# Designing a nanobody against Cas2

The target is the CRISPR-associated endoribonuclease Cas2 from Pseudomonadota.

Target sequence: MQADEVRFMWLMVFFDLPTRTKPQRRRANRFRQFLKKDGYIMLQFSVYARVCRGQDAVDKHVRRVRTSLPKEGSVRTLQVTDRQYGRMELMLGIAPKTEEIGSSQMVLL

Starting nanobody, numbered sequentially along the chain: QVQLQESGGGLVQAGGSLRLSCAVSGITISNLHLYWYRQAPGKQRELVAIILTNDSTDYADSAKGRFTISRDNTKNTVYLQMDNLKPEDTAVYYCNAHHDMVRYWGQGTQVTVSS

Structure prediction before any mutation:
Amino acid sequence: MQADEVRFMWLMVFFDLPTRTKPQRRRANRFRQFLKKDGYIMLQFSVYARVCRGQDAVDKHVRRVRTSLPKEGSVRTLQVTDRQYGRMELMLGIAPKTEEIGSSQMVLL
Amino acid sequence: QVQLQESGGGLVQAGGSLRLSCAVSGITISNLHLYWYRQAPGKQRELVAIILTNDSTDYADSAKGRFTISRDNTKNTVYLQMDNLKPEDTAVYYCNAHHDMVRYWGQGTQVTVSS
């Protein structure tokens, strides 16, 4: 059986929040800022992900999302393993890549 | 244009130490979460260390107690101090940042630990 030696997981947060009015946009932005400050990265406009070490961290951050829920709209969470997360594919037509490779980093000698 | 540039890899004997650097240009790291990954031949890239914007850190079990991630916002640089190196640490090490919807990777630096 595969041991749980590598305990990194990702908690994905998907949301659908109203943004038609200026107050609604402010509330949506506050939720996005909460996620960013709480260690999430934005994968897509309404999809955020946070790396979590072990199930306890996942459970903790699910509770933090629950206590910060916006009053309107919907929020979904899904945990995945780091391996599953790393297999995520970005499928674009002609759109630019969302990953960039830096200049040469080869260490000679 | 955003670039991440790793350096500091090389050949080292088991038990030795290396300090990896990742110089970042084109974006300020102070409000970014920053990551080190590694990839050994024939294996999947794995997350090794994390530093969040509040300087909170976390590590893979294989690295905990031996590796230390840090950053210097004034130099816009991320570090990975690696102590008590083992042959199993042999890999290409990549720094990684994520800003908005864009993931930025360096080209990697080779670390080779001889027994």

Every structure and effect on binding described here is a computer prediction, with no laboratory measurement behind it.

## The CDR2 region and the target's arginines

What does p.Asp58Asn do in the binder's CDR2?

Prediction: The candidate ranks lower than the starting design. Binder Asp58 lies against target Arg53 and forms a salt bridge with it. Asparagine is similar in size and keeps the contact, but it is neutral, so the lost charge pairing is the likely cost.

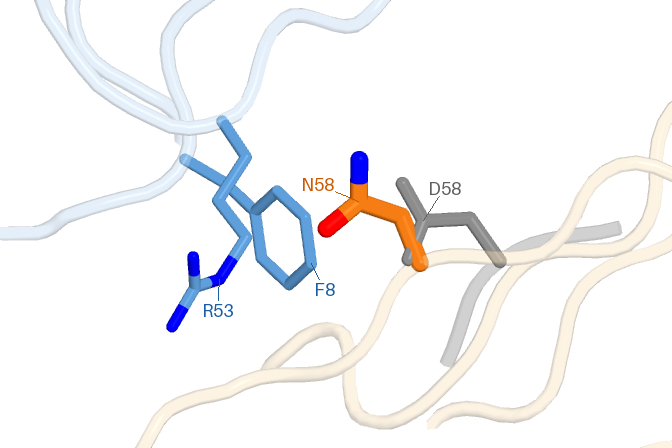
Close-up of p.Asp58Asn, with the old side chain in gray, the new one in orange, and target Phe8 and Arg53 in blue. The close-ups each come from a single predicted structure, whose polar contacts are dashed; the text follows the consensus of the predictions, so the two can differ.

How does p.Asp58Gly fare at the same position?

Prediction: It ranks far lower. No reliable pose emerges, so the new contacts are unknown. Glycine can supply neither the charge nor the side chain that met target Arg53, which may be why it costs more than asparagine. The binder keeps Asp58.

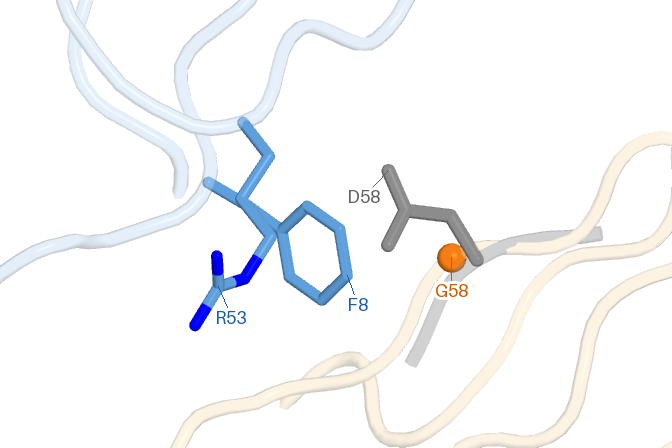
The replacement p.Asp58Gly, with target Phe8 and Arg53.

What follows from p.Leu52Lys, also in CDR2?

Prediction: Binding is expected to be impaired. Binder Leu52 only grazes target Arg50, while lysine brings a positive charge near that arginine, probably causing repulsion. As the pose shifts, binder Tyr37 gains a hydrogen bond to target Asp82, but binder Leu47 and Met101 lose contact with target Val51 and Met42, respectively.

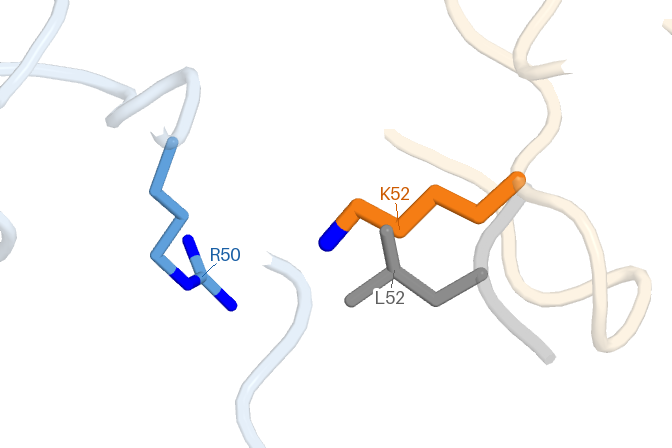
Target Arg50 beside p.Leu52Lys.

## The CDR3 loop

What is the effect of p.His98Lys?

Prediction: This candidate ranks far below the starting design. Binder His98 rests against target Ile41 and hydrogen-bonds to the backbone of target Met42. With lysine, the binder cannot be placed with confidence. A flexible, charged chain is plausibly a poor substitute for a compact ring at this hydrophobic strand.

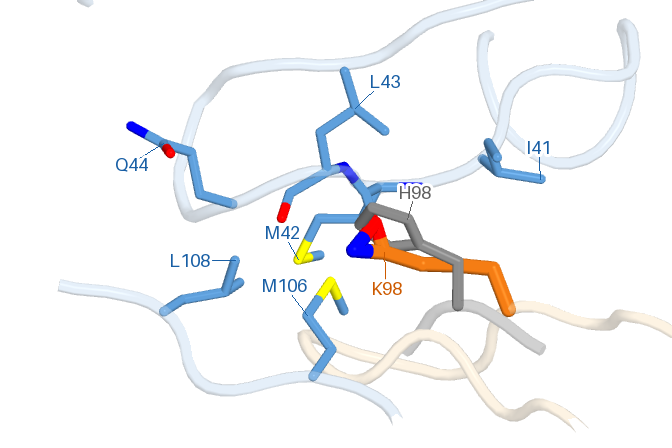
The replacement p.His98Lys, with target Ile41, Met42, Leu43 and Gln44.

Does p.Asp100Gly change the ranking?

Prediction: Yes, the candidate ranks lower. Both residues only brush target Met42, but the pose moves and binder Gln44 loses contact with target Arg83. The cause may be indirect, such as a looser loop or the missing negative charge.

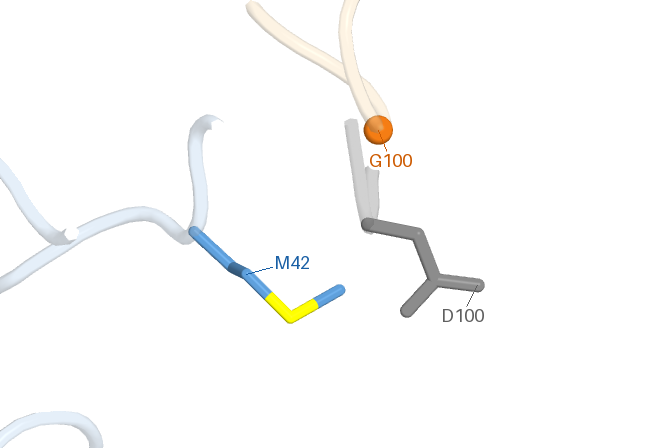
Target Met42 beside p.Asp100Gly.

How does p.Val102Thr compare with the best design so far?

Prediction: The two rank about the same. Although the pose shifts, neither valine nor the similarly shaped, more polar threonine makes lasting contact with the target. The binder keeps Val102.

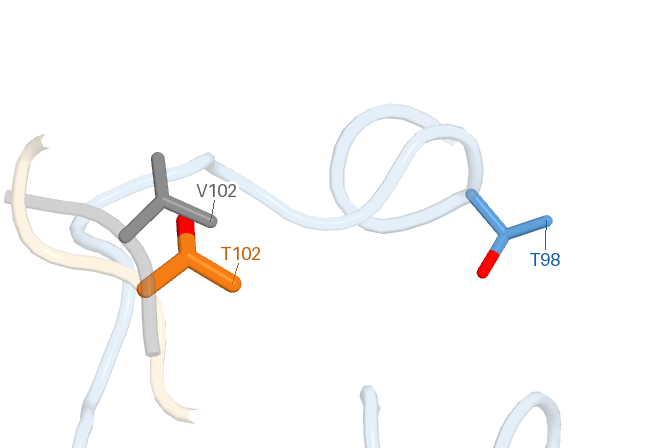
The replacement p.Val102Thr, with target Thr98.

What happens with p.Tyr104Ala, at the end of CDR3?

Prediction: The replacement is predicted to impair binding. Binder Tyr104 skims target Glu100, whereas alanine has no consistent partner. The pose shifts, and binder Met101 gains a hydrogen bond from its backbone to that of target Met42. These contacts do not explain the decline.

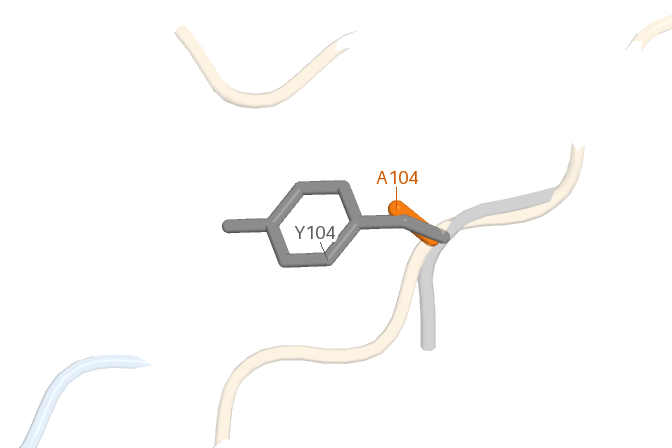
The replacement p.Tyr104Ala, with the old binder overlaid on the new pose and no target residue near enough to draw.

Where does p.Val102Leu rank?

Prediction: It is roughly level with the starting design. The pose moves, but the longer leucine finds no stable target contact either. Extra hydrophobic surface seems to offer little without a partner to bury it against.

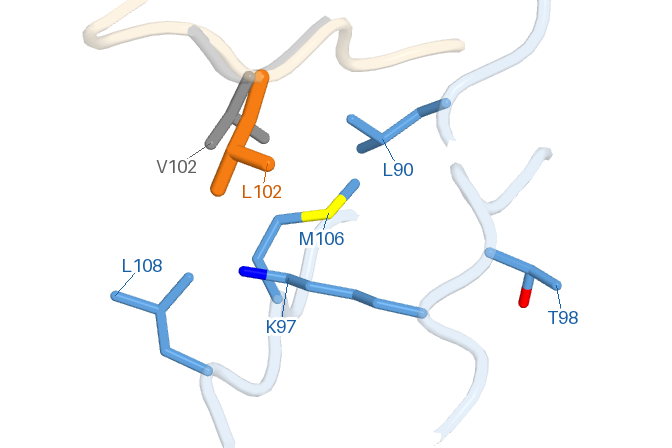
The replacement p.Val102Leu, with target Leu90, Lys97, Thr98, Met106 and Leu108.

What does p.Asp100Glu do?

Prediction: Modelled binding is essentially unchanged. The pose shifts, and glutamate, like aspartate, only grazes target Met42. Set beside the glycine result, this suggests that charge or backbone restraint matters more here than side-chain length.

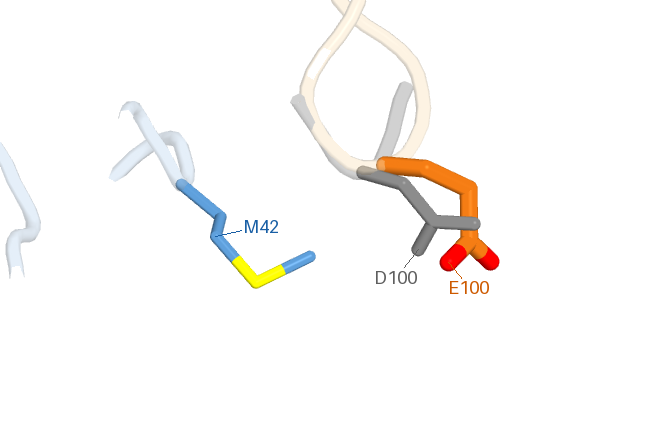
Target Met42 beside p.Asp100Glu.

How does the binder respond to p.Tyr104Met?

Prediction: Its ranking holds about steady. The faint contact between binder Tyr104 and target Glu100 disappears, and methionine makes no lasting one of its own, so the aromatic ring appears dispensable. The starting sequence remains the best design so far.

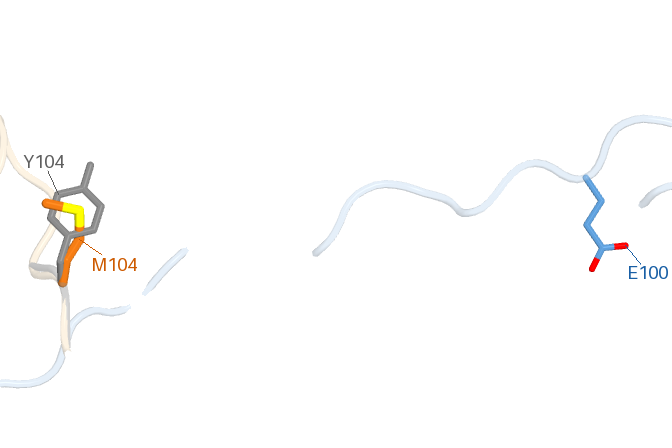
The replacement p.Tyr104Met, with target Glu100.

## Around target Val51 and the target's C-terminus

What comes of p.Ile50Val in CDR2?

Prediction: The candidate ranks higher and becomes the best design so far. Binder Ile50 sits against target Phe8 and Val51, while valine, one carbon smaller, keeps only the contact with target Val51. The pose shifts, so the smaller side chain may let the surfaces settle together differently, though the contacts alone do not explain the gain.

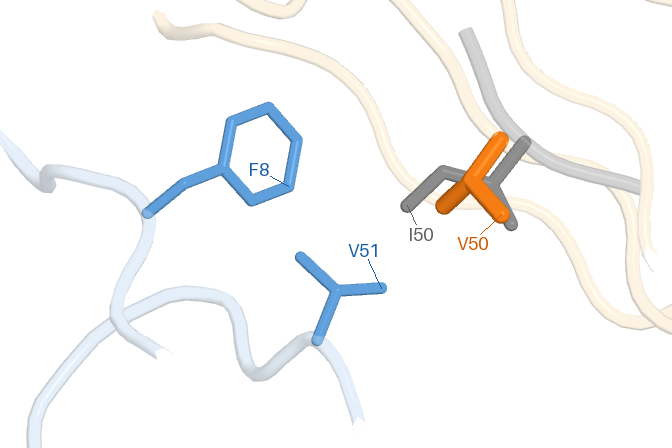
Target Phe8 and Val51 around p.Ile50Val.

With binder Val50 in place, what does p.Arg103Asn do in CDR3?

Prediction: It is predicted to improve binding and is carried forward. Binder Arg103 touches Leu109, the target's last residue, and hydrogen-bonds to its backbone. Asparagine has no persistent target contact, which leaves the gain unexplained. One possibility is that accommodating a long, charged side chain costs more than its contacts return.

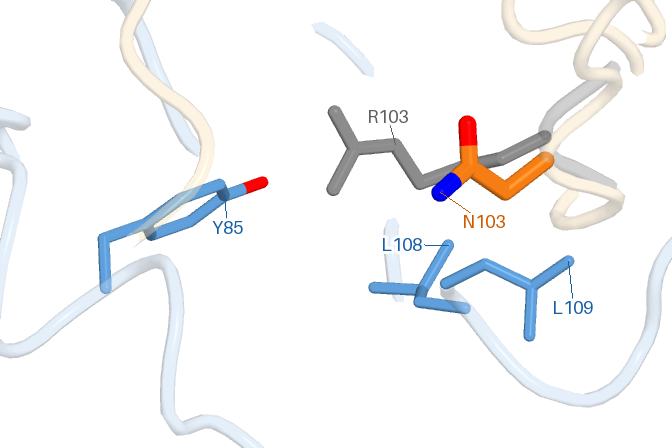
The replacement p.Arg103Asn, with target Tyr85, Leu108 and Leu109.

How does p.Leu52Phe fare in CDR2?

Prediction: It ranks higher, joining Val50 and Asn103 in the best design so far. Before the replacement, binder Leu52 lies against target Gly39. In a shifted pose, phenylalanine keeps that contact and also reaches target Arg50 and Val51. Its broad, neutral ring probably covers this patch without the repulsion that lysine would bring.

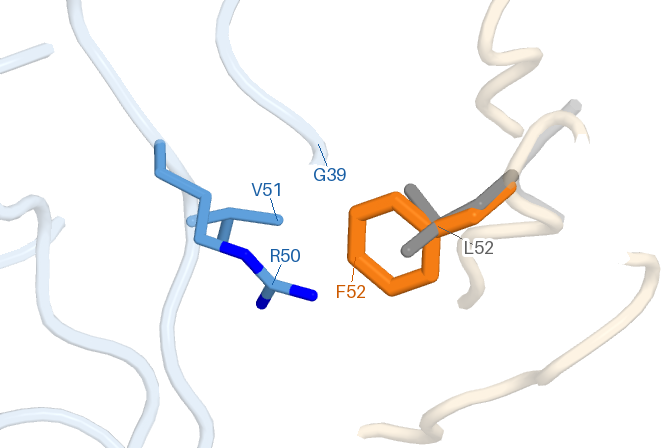
Target Gly39, Arg50 and Val51 around p.Leu52Phe.

## CDR1, CDR3 and the target stretch from Lys36 to Phe45

What is the effect of p.His33Tyr in CDR1?

Prediction: The candidate ranks lower than the best design so far. Binder His33 touches target Gly39 and hydrogen-bonds to the backbone at target Lys36 and Tyr40. Tyrosine bonds to the backbone at target Lys36 and Gly39, and lies against target Gly39, Tyr40 and Ile41. The pose shifts, adding a hydrogen bond from the backbone of binder Leu47 to target Asp82. The added bulk or the lost bond to target Tyr40 may outweigh these new contacts.

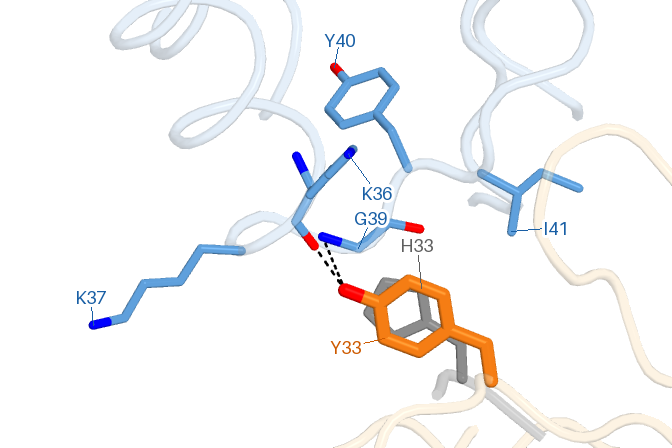
The replacement p.His33Tyr, with target Lys36, Lys37, Gly39, Tyr40 and Ile41.

Does p.Met101Gln in CDR3 alter predicted binding?

Prediction: Hardly at all. Binder Met101 lies along target Met42, Leu43, Gln44 and Phe45, and of these, glutamine retains Met42 and Gln44. A polar chain of similar length apparently covers enough of this stretch. The binder keeps Met101.

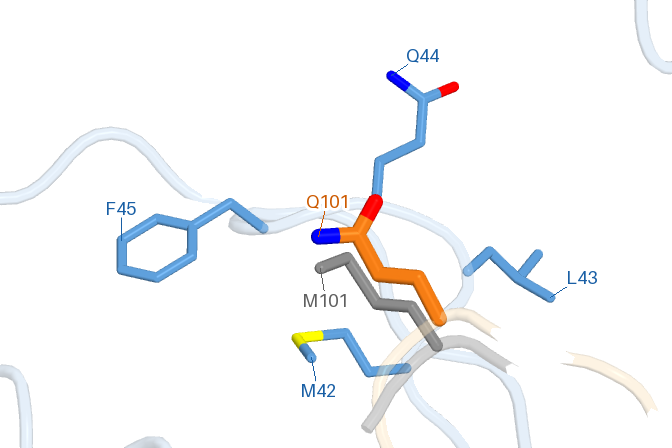
Target Met42, Leu43, Gln44 and Phe45 around p.Met101Gln.

What happens with p.Tyr104Gly?

Prediction: The ranking stays about the same. In the best design so far, binder Tyr104 has no consistent target contact, and glycine has none either. Alanine ranks lower in the starting design, so the effect of shortening this side chain may depend on the surrounding sequence and pose.

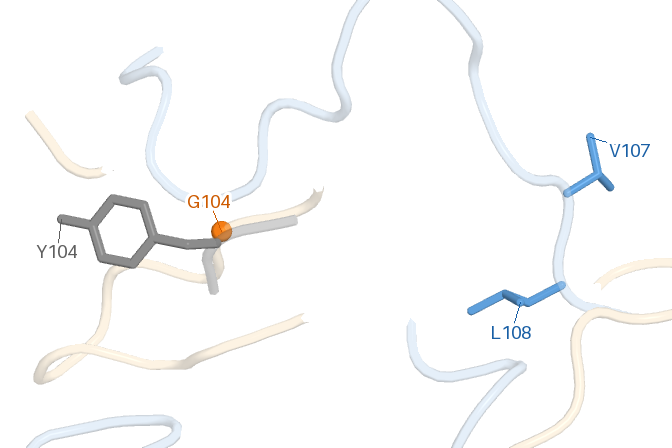
The replacement p.Tyr104Gly, with target Val107 and Leu108.

Where does p.Tyr104Phe rank?

Prediction: It comes out about even with the best design so far. Unlike tyrosine, phenylalanine settles against target Glu100. As the pose shifts, binder Gln44 gains packing and a hydrogen bond with target Arg83, and binder Asp100 meets target Met42. The added contacts bring no clear predicted benefit, and the binder keeps Tyr104.

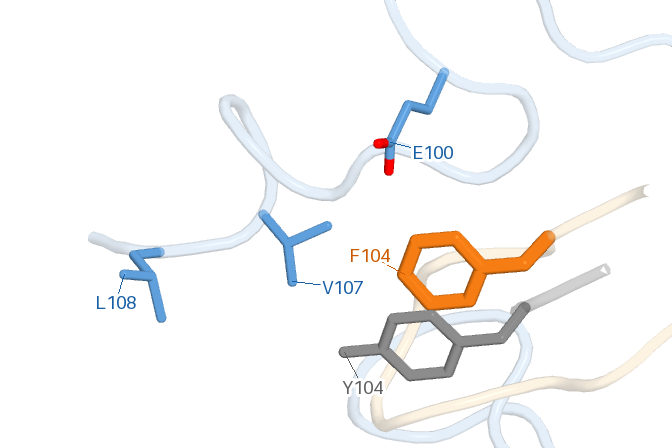
Target Glu100, Val107 and Leu108 around p.Tyr104Phe.

What does p.His33Phe do in CDR1?

Prediction: This replacement is expected to impair binding. Phenylalanine lies against target Gly39, Tyr40 and Ile41, and in the shifted pose binder Gln44 meets target Arg83. However, the ring cannot make histidine's hydrogen bonds to the backbone at target Lys36 and Tyr40. Both larger rings lose the latter bond, suggesting that histidine's size and well-placed nitrogens matter more than extra packing.

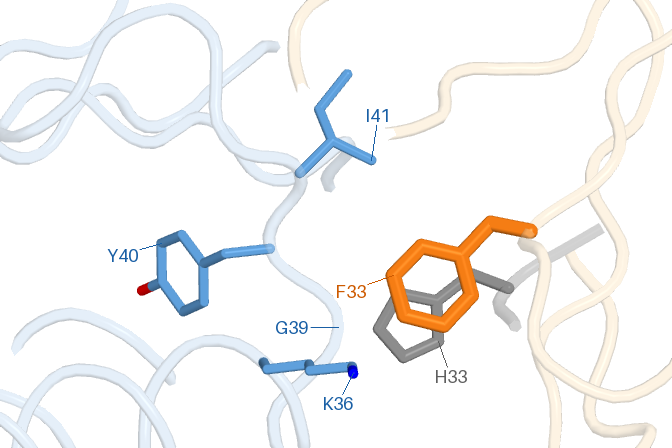
The replacement p.His33Phe, with target Lys36, Gly39, Tyr40 and Ile41.

## The edge of CDR2

How does p.Tyr59Leu fare?

Prediction: It ranks about the same and is not carried forward. Binder Tyr59 hydrogen-bonds to target Arg53 through its own backbone, and leucine does likewise. Because the bond uses the binder's main chain, it can plausibly survive a change of side chain.

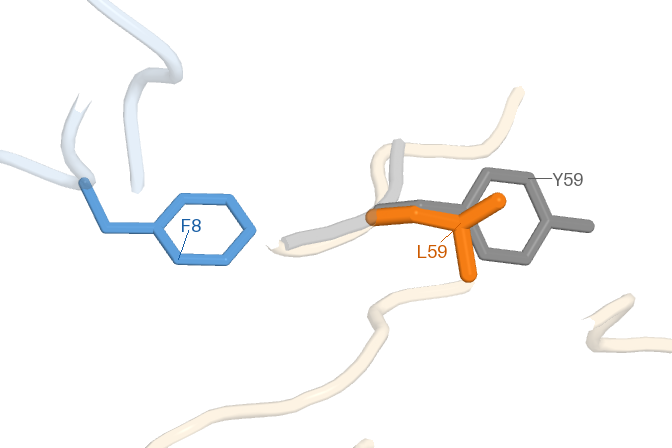
Target Phe8 beside p.Tyr59Leu.

## The whole interface

The best design overall carries p.Ile50Val, p.Leu52Phe and p.Arg103Asn. It ranks far higher than the starting design, and its interface is predicted with confidence.

Final sequence: QVQLQESGGGLVQAGGSLRLSCAVSGITISNLHLYWYRQAPGKQRELVAVIFTNDSTDYADSAKGRFTISRDNTKNTVYLQMDNLKPEDTAVYYCNAHHDMVNYWGQGTQVTVSS

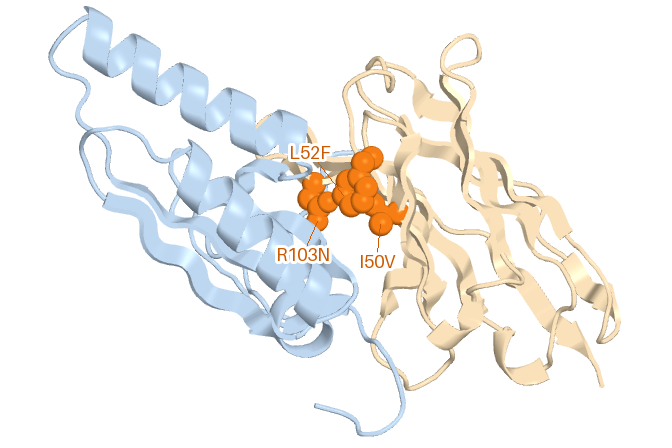
The final complex, with the target in pale blue, the binder in pale orange and the side chains that differ from the start as orange spheres.

The predictions favor a binder that covers target Phe8, Gly39, Arg50 and Val51 with hydrophobic side chains of suitable size: leucine at binder position 47, the smaller valine at 50 and a broad phenylalanine at 52. Near target Arg53, they favor acidic residues. Binder Asp58 outranks both neutral alternatives, although in the final complex it rests against target Phe8 and Arg53 while binder Asp61 supplies the salt bridge.

Along the target stretch from Lys36 to Phe45, the predictions favor binder His33 for its hydrogen bonds to the target backbone, binder His98 against target Ile41, and methionine or glutamine at binder position 101. Elsewhere in the binder, they prefer asparagine to arginine at 103, accept either acidic residue at 100, and tolerate some variety at 59, 102 and 104.

They disfavor lysine at binder positions 52 and 98, loss of the acid at 58, glycine at 100, larger rings at 33 and, at least in the starting design, alanine at 104. Added contacts alone do not reliably improve predicted binding to this target, where size, charge and hydrogen-bond geometry appear to matter more.